The surface covered here is a mostly helical patch with an adjoining loop, where methionine, isoleucine and leucine side chains lie among charged residues and histidines. It belongs to the ATP-dependent Clp protease adaptor ClpS from an unclassified Bradyrhizobium, and the binder is a 118-residue nanobody.

Target sequence: MLEVLVFNDDVTPMDFVVNVLERVFGKSRDEAIKIMLEAHHDGQASCGVYAETHARDLASRAKVCAEQAGHPLKFSVAKATPSG

Starting nanobody: QVQLVESGGGLVQAGGSLRLSCAASGSTSSIYYVGWYRQAPGKERELVAAISWDTGFAYYADSVKGRFTISRDNAKNTVYLQMNSLKPEDTAVYYCAAVLYHTSSPYWGQGTQVTVSS

The two are predicted to dock like this:
Amino acid sequence: MLEVLVFNDDVTPMDFVVNVLERVFGKSRDEAIKIMLEAHHDGQASCGVYAETHARDLASRAKVCAEQAGHPLKFSVAKATPSG
Amino acid sequence: QVQLVESGGGLVQAGGSLRLSCAASGSTSSIYYVGWYRQAPGKERELVAAISWDTGFAYYADSVKGRFTISRDNAKNTVYLQMNSLKPEDTAVYYCAAVLYHTSSPYWGQGTQVTVSS
């Protein structure tokens, strides 16, 4: 299982981040806003924990969305915290 | 550009209530969300509650669910935080923040002190 992380930056519009979390990760509006605000507050936030292939696919699709919109928004994958 | 002014803070005994106000001015039609944050001495600023500008959907941190209510008066461009059943651990400076469409950072108010005595 891998965790997908989103990282705060000072350029990407916050409403765009919410839209990506909804469209790519299937988050509800309120979940997406929570994740976006956590990233803004903490520098990063979890988008969720997924099977490895799915996590890599989601992160890749989110990166493409950001690149197509011209934003520096970053996503990465990391080993999920055990029992986590 | 948006300017935010908080008010309504003060000293209250545990179990009491306060109502905070956040009056927004400027480009308020561009507001996406308004949130209330708090920062206690020696602690990091944390999100307490947020409200969607157009739908009224509200988010609450687990620590305040059932005790705090966020609301908006569209005619006054003002967001309220009703704080009930206050605890000493709610003591903090409370800030409102406006998130605007197509912006990368919130606009912050100056903050209002809330002190809850035991």

Every structure and every effect on binding described here is predicted by computation, not measured. Residues are numbered sequentially along each chain, without an antibody numbering scheme. Each trial alters the incumbent, the best design so far, and is compared with it.

What does Y59R do in the binder's CDR2? It is predicted to impair binding. Tyr59 rests against target Lys34, whereas the arginine variant cannot be placed on the target with confidence. Trading an aromatic ring for a positive charge beside a lysine is a plausible cause. Tyr59 stays.

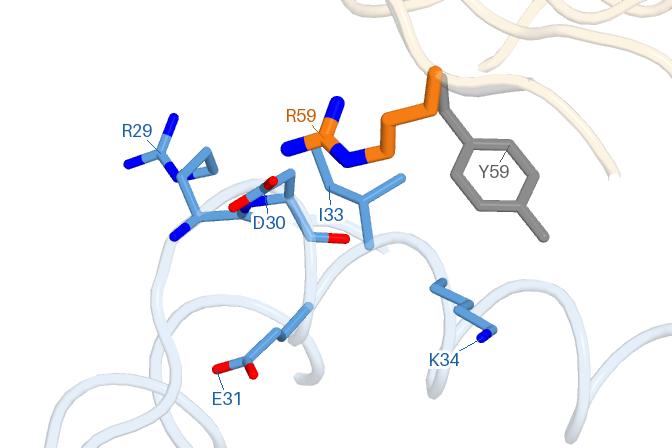
Y59R, with the variant laid onto the earlier pose near target Arg29, Asp30, Glu31, Ile33 and Lys34; in the close-ups, old side chains are gray, new ones orange and target residues blue. Only one of the repeated predictions is pictured each time, with dashes for its possible hydrogen bonds; the text goes by what most predictions agree on, which may be fewer bonds.

How does Y59W fare at the same position? This replacement is predicted to improve binding greatly. Tryptophan keeps the contact with target Lys34 and also reaches Leu37 and His41, probably because its larger ring covers more surface. The pose shifts, moving binder Tyr33 from target Ile33 onto Met14, Met36 and Leu37. The variant becomes the incumbent.

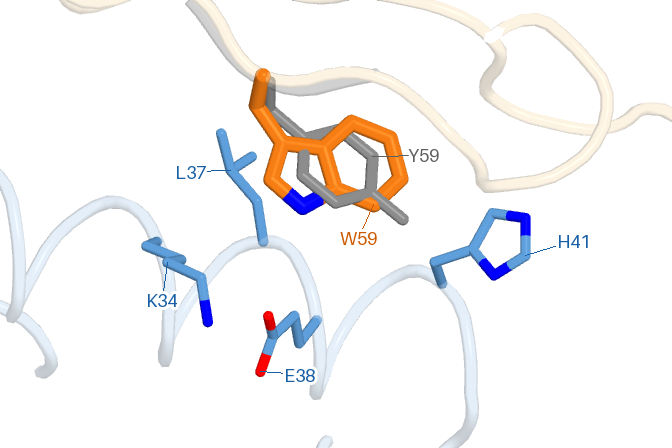
Y59W, with the old binder laid onto the new pose, beside target Lys34, Leu37, Glu38 and His41.

What follows from Y33A in CDR1? It is predicted to be harmless, though no gain. Alanine gives up the ring's contacts with target Met14, Met36 and Leu37 and lies against Ile33 in a shifted pose. The binder loses framework hydrogen bonds to target His40 and His41 and Ala50's contact with Leu37, but its Tyr32, Trp59 and Val99 newly meet target Ile33, Asp30 and Met36, respectively. These gains may offset the losses. Tyr33 is retained.

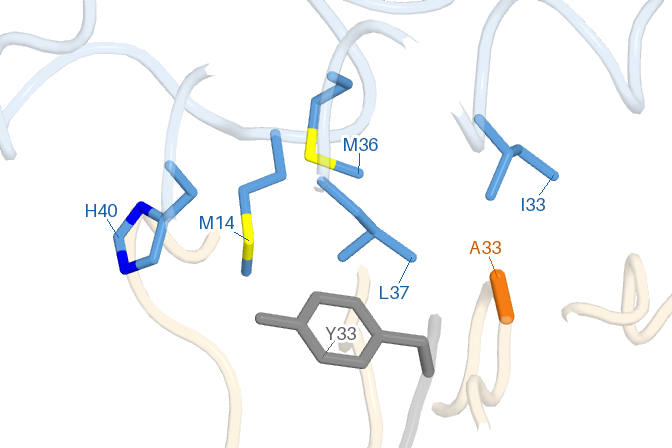
Y33A with target Met14, Ile33, Met36, Leu37 and His40.

How does T55R in CDR2 compare with the incumbent? It is inferior by the score. Thr55 only grazes target Arg29, Asp30 and Ile33, while arginine leans on Arg29 and forms a salt bridge with Asp30. However, binder Asp54 loses its own salt bridge to Arg29, and binder Tyr33 loses target Met36. The new ion pair apparently fails to repay what it disturbs, and Thr55 stays.

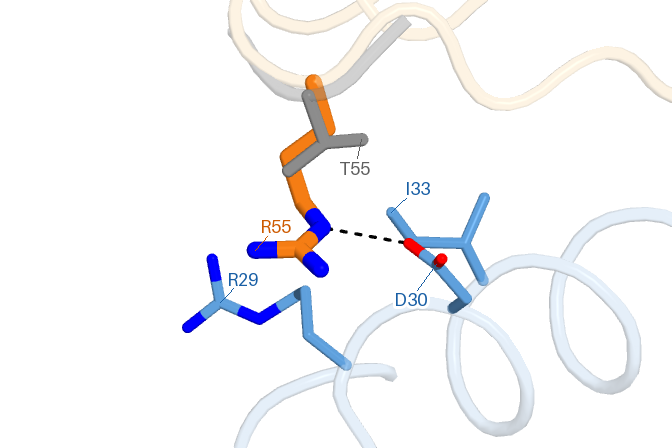
T55R with target Arg29, Asp30 and Ile33.

What happens with D54Y, one position earlier? The replacement is predicted to destabilize the complex severely. Asp54 pairs with target Arg29, whereas tyrosine makes no lasting contact with the target. As in the previous trial, losing this salt bridge accompanies a setback, suggesting that the negative charge is useful here. Asp54 is kept.

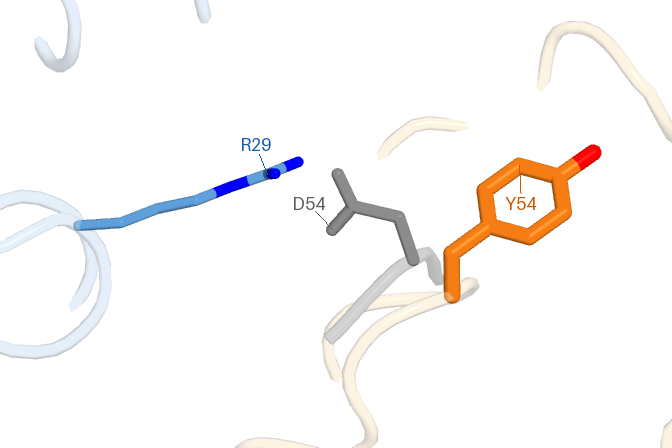
D54Y with target Arg29.

What is the joint effect of F57R in CDR2 and Y101R in CDR3? Together they are predicted to be very harmful. Phe57 lies on target Asp30, Ile33 and Lys34, and Tyr101 on Asp15, but with two arginines no reliable pose emerges. Nearby aspartates may not compensate for the lost ring packing, although neither replacement can be blamed individually. Both are discarded.

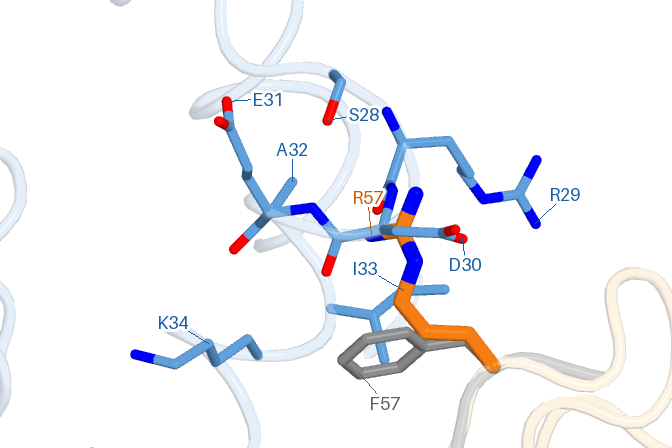
F57R, with the variant laid onto the earlier pose, beside the target stretch from Ser28 to Lys34.

Where does Y32R in CDR1 leave the design? It comes out far inferior by the score. Tyr32 covers target Met14, Asp15 and Val18, and the arginine variant has no dependable placement. Although Asp15 offers an opposite charge, the methionine and valine probably favor a flat, largely nonpolar partner. The incumbent stands.

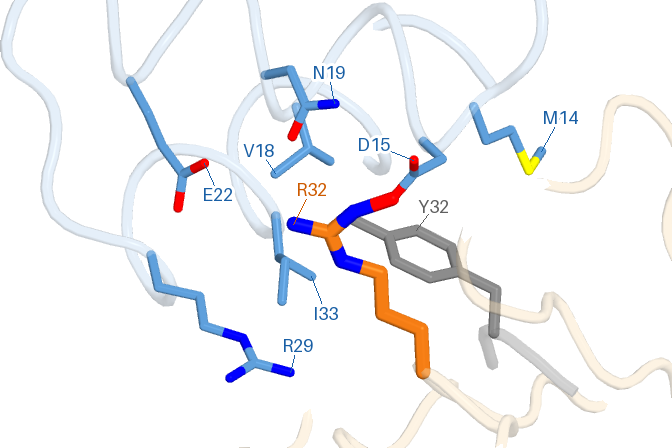
Y32R with target residues including Met14, Asp15, Val18 and Arg29.

What comes of combining Y32F with T103S in CDR3? The pair is predicted to improve binding. Phe32 preserves the contacts with target Met14, Asp15 and Val18 and adds Ile33. Thr103 has a backbone-to-backbone hydrogen bond with target Met14, while Ser103 merely brushes Pro13, Met14 and Asp15. A more hydrophobic ring may suit this patch, but the trial cannot divide the credit. Both replacements enter the incumbent.

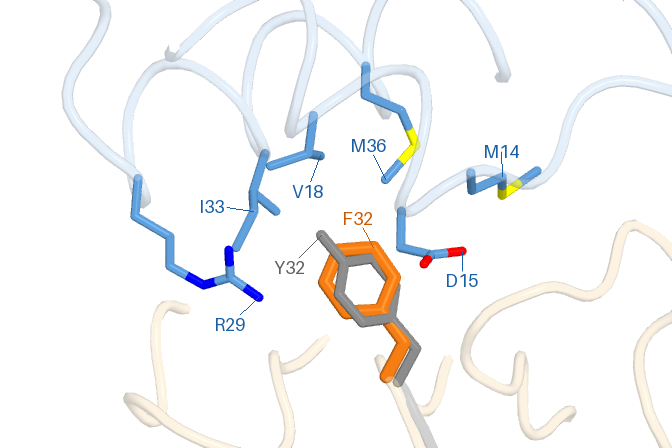
Y32F with target Met14, Asp15, Val18, Arg29, Ile33 and Met36.

What does the same exchange do next door, as Y33F? Predicted binding is essentially unchanged. Either ring sits against target Met14, Met36 and Leu37, so the hydroxyl seems dispensable. Binder Ser104 loses a hydrogen bond to the backbone of target Val11 without evident cost. Tyr33 remains.

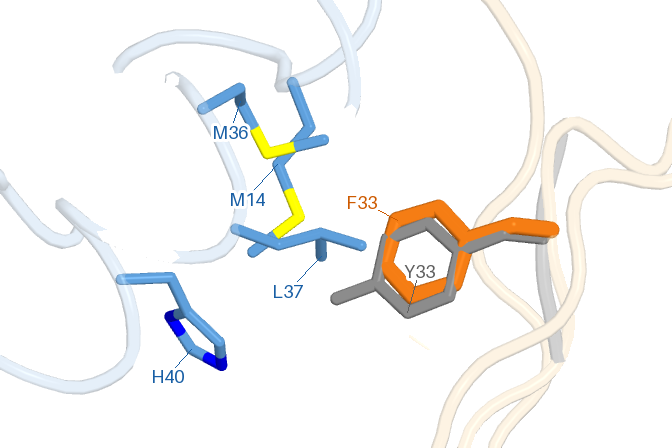
Y33F with target Met14, Met36, Leu37 and His40.

How do Y33D and A50I, in CDR1 and CDR2, perform together? They are predicted to impair binding sharply. Tyr33 contacts target Met14, Met36 and Leu37, and Ala50 also touches Leu37, but the variant yields no trustworthy pose. Since alanine is tolerated at binder position 33, losing the ring alone is an unlikely explanation. A charge against hydrophobic residues, crowding by isoleucine, or both could be responsible. Neither is adopted.

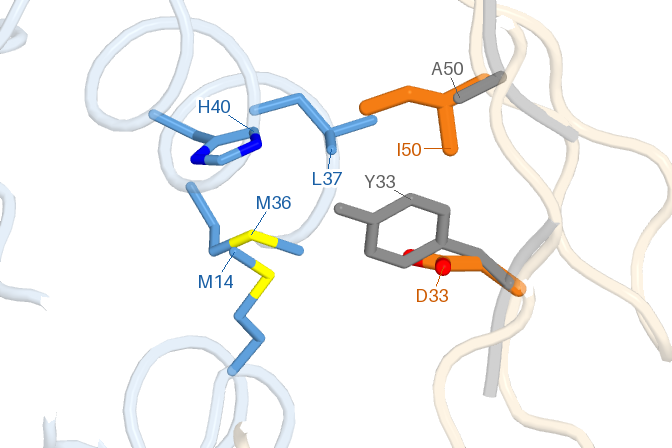
Y33D and A50I, with the variant laid onto the earlier pose, near target Met14, Met36, Leu37 and His40.

What results from F32H together with W59T? The combination is predicted to destabilize the complex greatly. Phe32 covers target Met14, Asp15, Val18 and Ile33, and Trp59 spans Lys34, Leu37 and His41. With smaller, more polar residues at both sites, the pose becomes uncertain. Reduced hydrophobic packing is a reasonable inference, with each replacement's share unknown. The incumbent is unchanged.

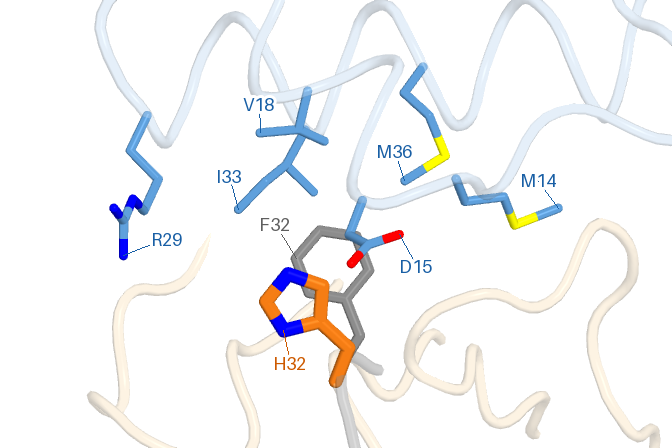
F32H with target Met14, Asp15, Val18, Arg29, Ile33 and Met36.

What difference does S52I make in CDR2? It is predicted to be helpful. Serine hardly reaches target Ile33, whereas isoleucine nestles against it, probably filling space with a matching nonpolar side chain. Binder Phe32 also gains target Met36, though binder Thr55 loses a hydrogen bond to Asp30. Ile52 is carried forward.

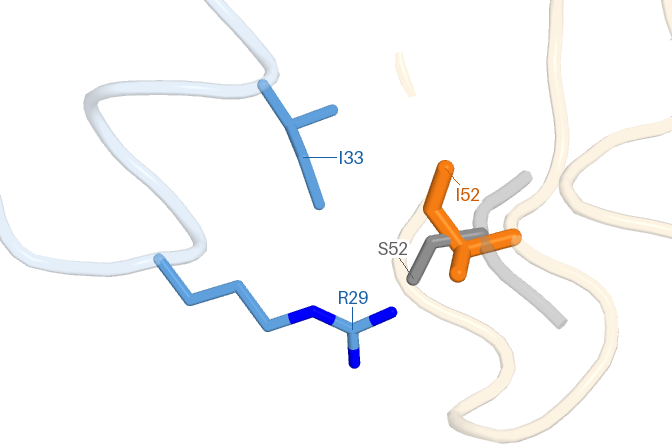
S52I with target Arg29 and Ile33.

How does the design respond to F57Y? The replacement is predicted to be neutral. Both rings rest on target Asp30 and Ile33, and the added hydroxyl finds no new partner, which fits the unchanged outcome. Phe57 stays.

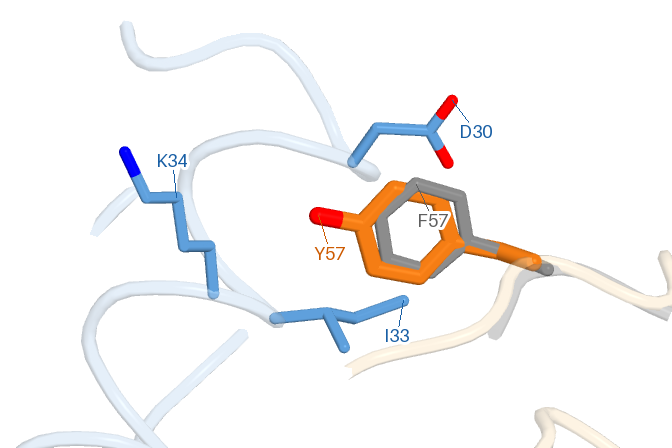
F57Y with target Asp30, Ile33 and Lys34.

What happens when F32N accompanies Y101R? The variant is far inferior by the score. In the incumbent, Phe32 contacts target Met14, Asp15, Val18 and Met36, while Tyr101 lies against Asp15 and hydrogen-bonds to Arg29. The variant has no credible pose. Asparagine offers little nonpolar surface, and arginine may be repelled by target Arg29, but the two effects cannot be separated. Both are dropped.

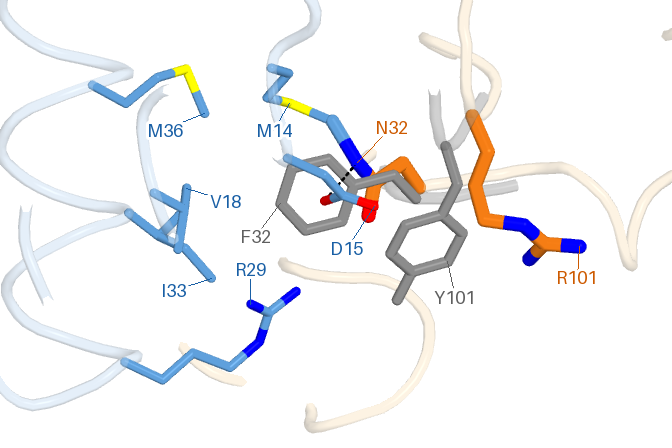
F32N and Y101R with target Met14, Asp15, Val18, Arg29, Ile33 and Met36.

What is the effect of H102R in CDR3? It is about level with the incumbent by the score. His102 hydrogen-bonds to target Asp15 through both backbone and side chain, and arginine keeps only the backbone bond. That bond may be the more important, since it does not need a particular side chain. His102 is retained.

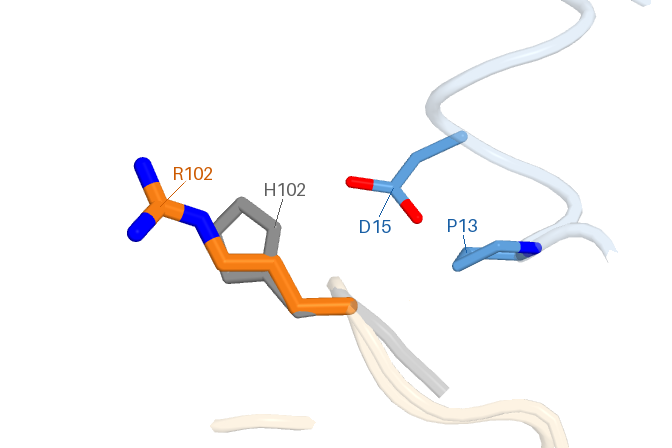
H102R with target Pro13 and Asp15.

What does S103P do beside it? It is predicted to be highly harmful. Ser103 only skims target Pro13, Met14 and Asp15, yet the proline variant cannot be positioned confidently. Such light contacts do not explain the loss. Proline lacks an amide hydrogen and restricts the backbone, so it may distort the loop from which binder His102 and Ser104 make hydrogen bonds. Ser103 stays.

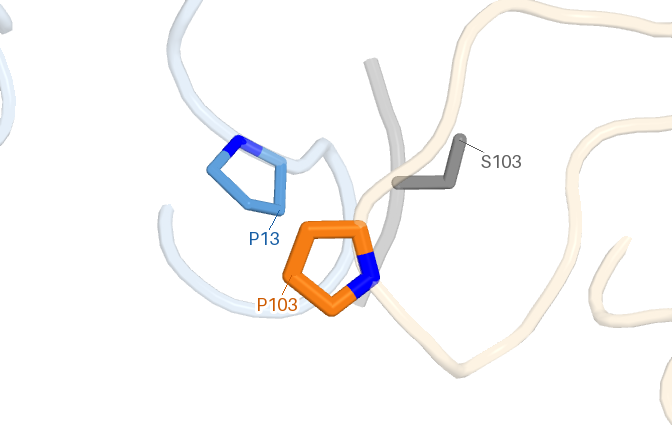
S103P, with the variant laid onto the earlier pose, next to target Pro13.

The best design overall carries Y32F, S52I, Y59W and T103S. It is far superior to the starting nanobody by the score, and its interface is predicted with confidence.

Final nanobody: QVQLVESGGGLVQAGGSLRLSCAASGSTSSIFYVGWYRQAPGKERELVAAIIWDTGFAWYADSVKGRFTISRDNAKNTVYLQMNSLKPEDTAVYYCAAVLYHSSSPYWGQGTQVTVSS

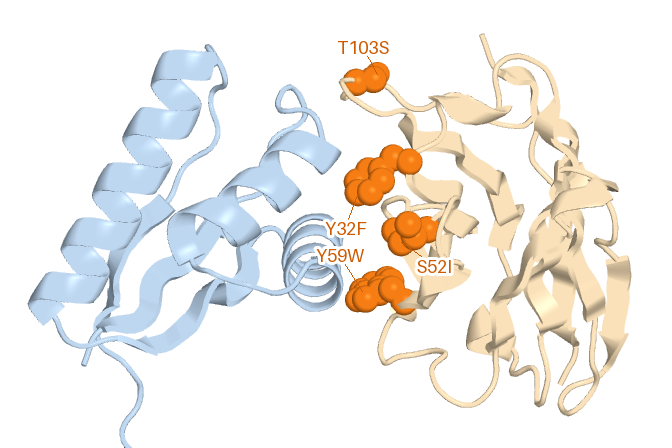
The whole final complex, with the target pale blue, the binder pale orange and the side chains that differ from the start as orange spheres.

For this target, the predictions favor broad aromatic and hydrophobic contact. They support tryptophan at binder position 59 across target Lys34, Leu37 and His41, phenylalanine at 32 over Met14, Val18 and Met36, and isoleucine at 52 against Ile33. Phenylalanine and tyrosine serve equally at binder positions 33 and 57, and 33 even accepts alanine with a shift in pose.

Polar contacts surround this core. Binder Tyr101 and His102 engage target Asp15, Tyr101 also bonds to Arg29, and Ser104 bonds to the backbone of Asp10 and Val11. In the binder's framework, Tyr37 and Glu46 bond to target His40 and His41. Aspartate is preferred to tyrosine at binder position 54, although its salt bridge is not among the final design's contacts.

The predictions argue against arginine at binder positions 32, 55 and 59, even with acidic target residues nearby, and against proline at 103. With less certainty, because those replacements come in pairs, they also discourage bulk at 50 and exchanging the other interface rings for charged or smaller polar side chains.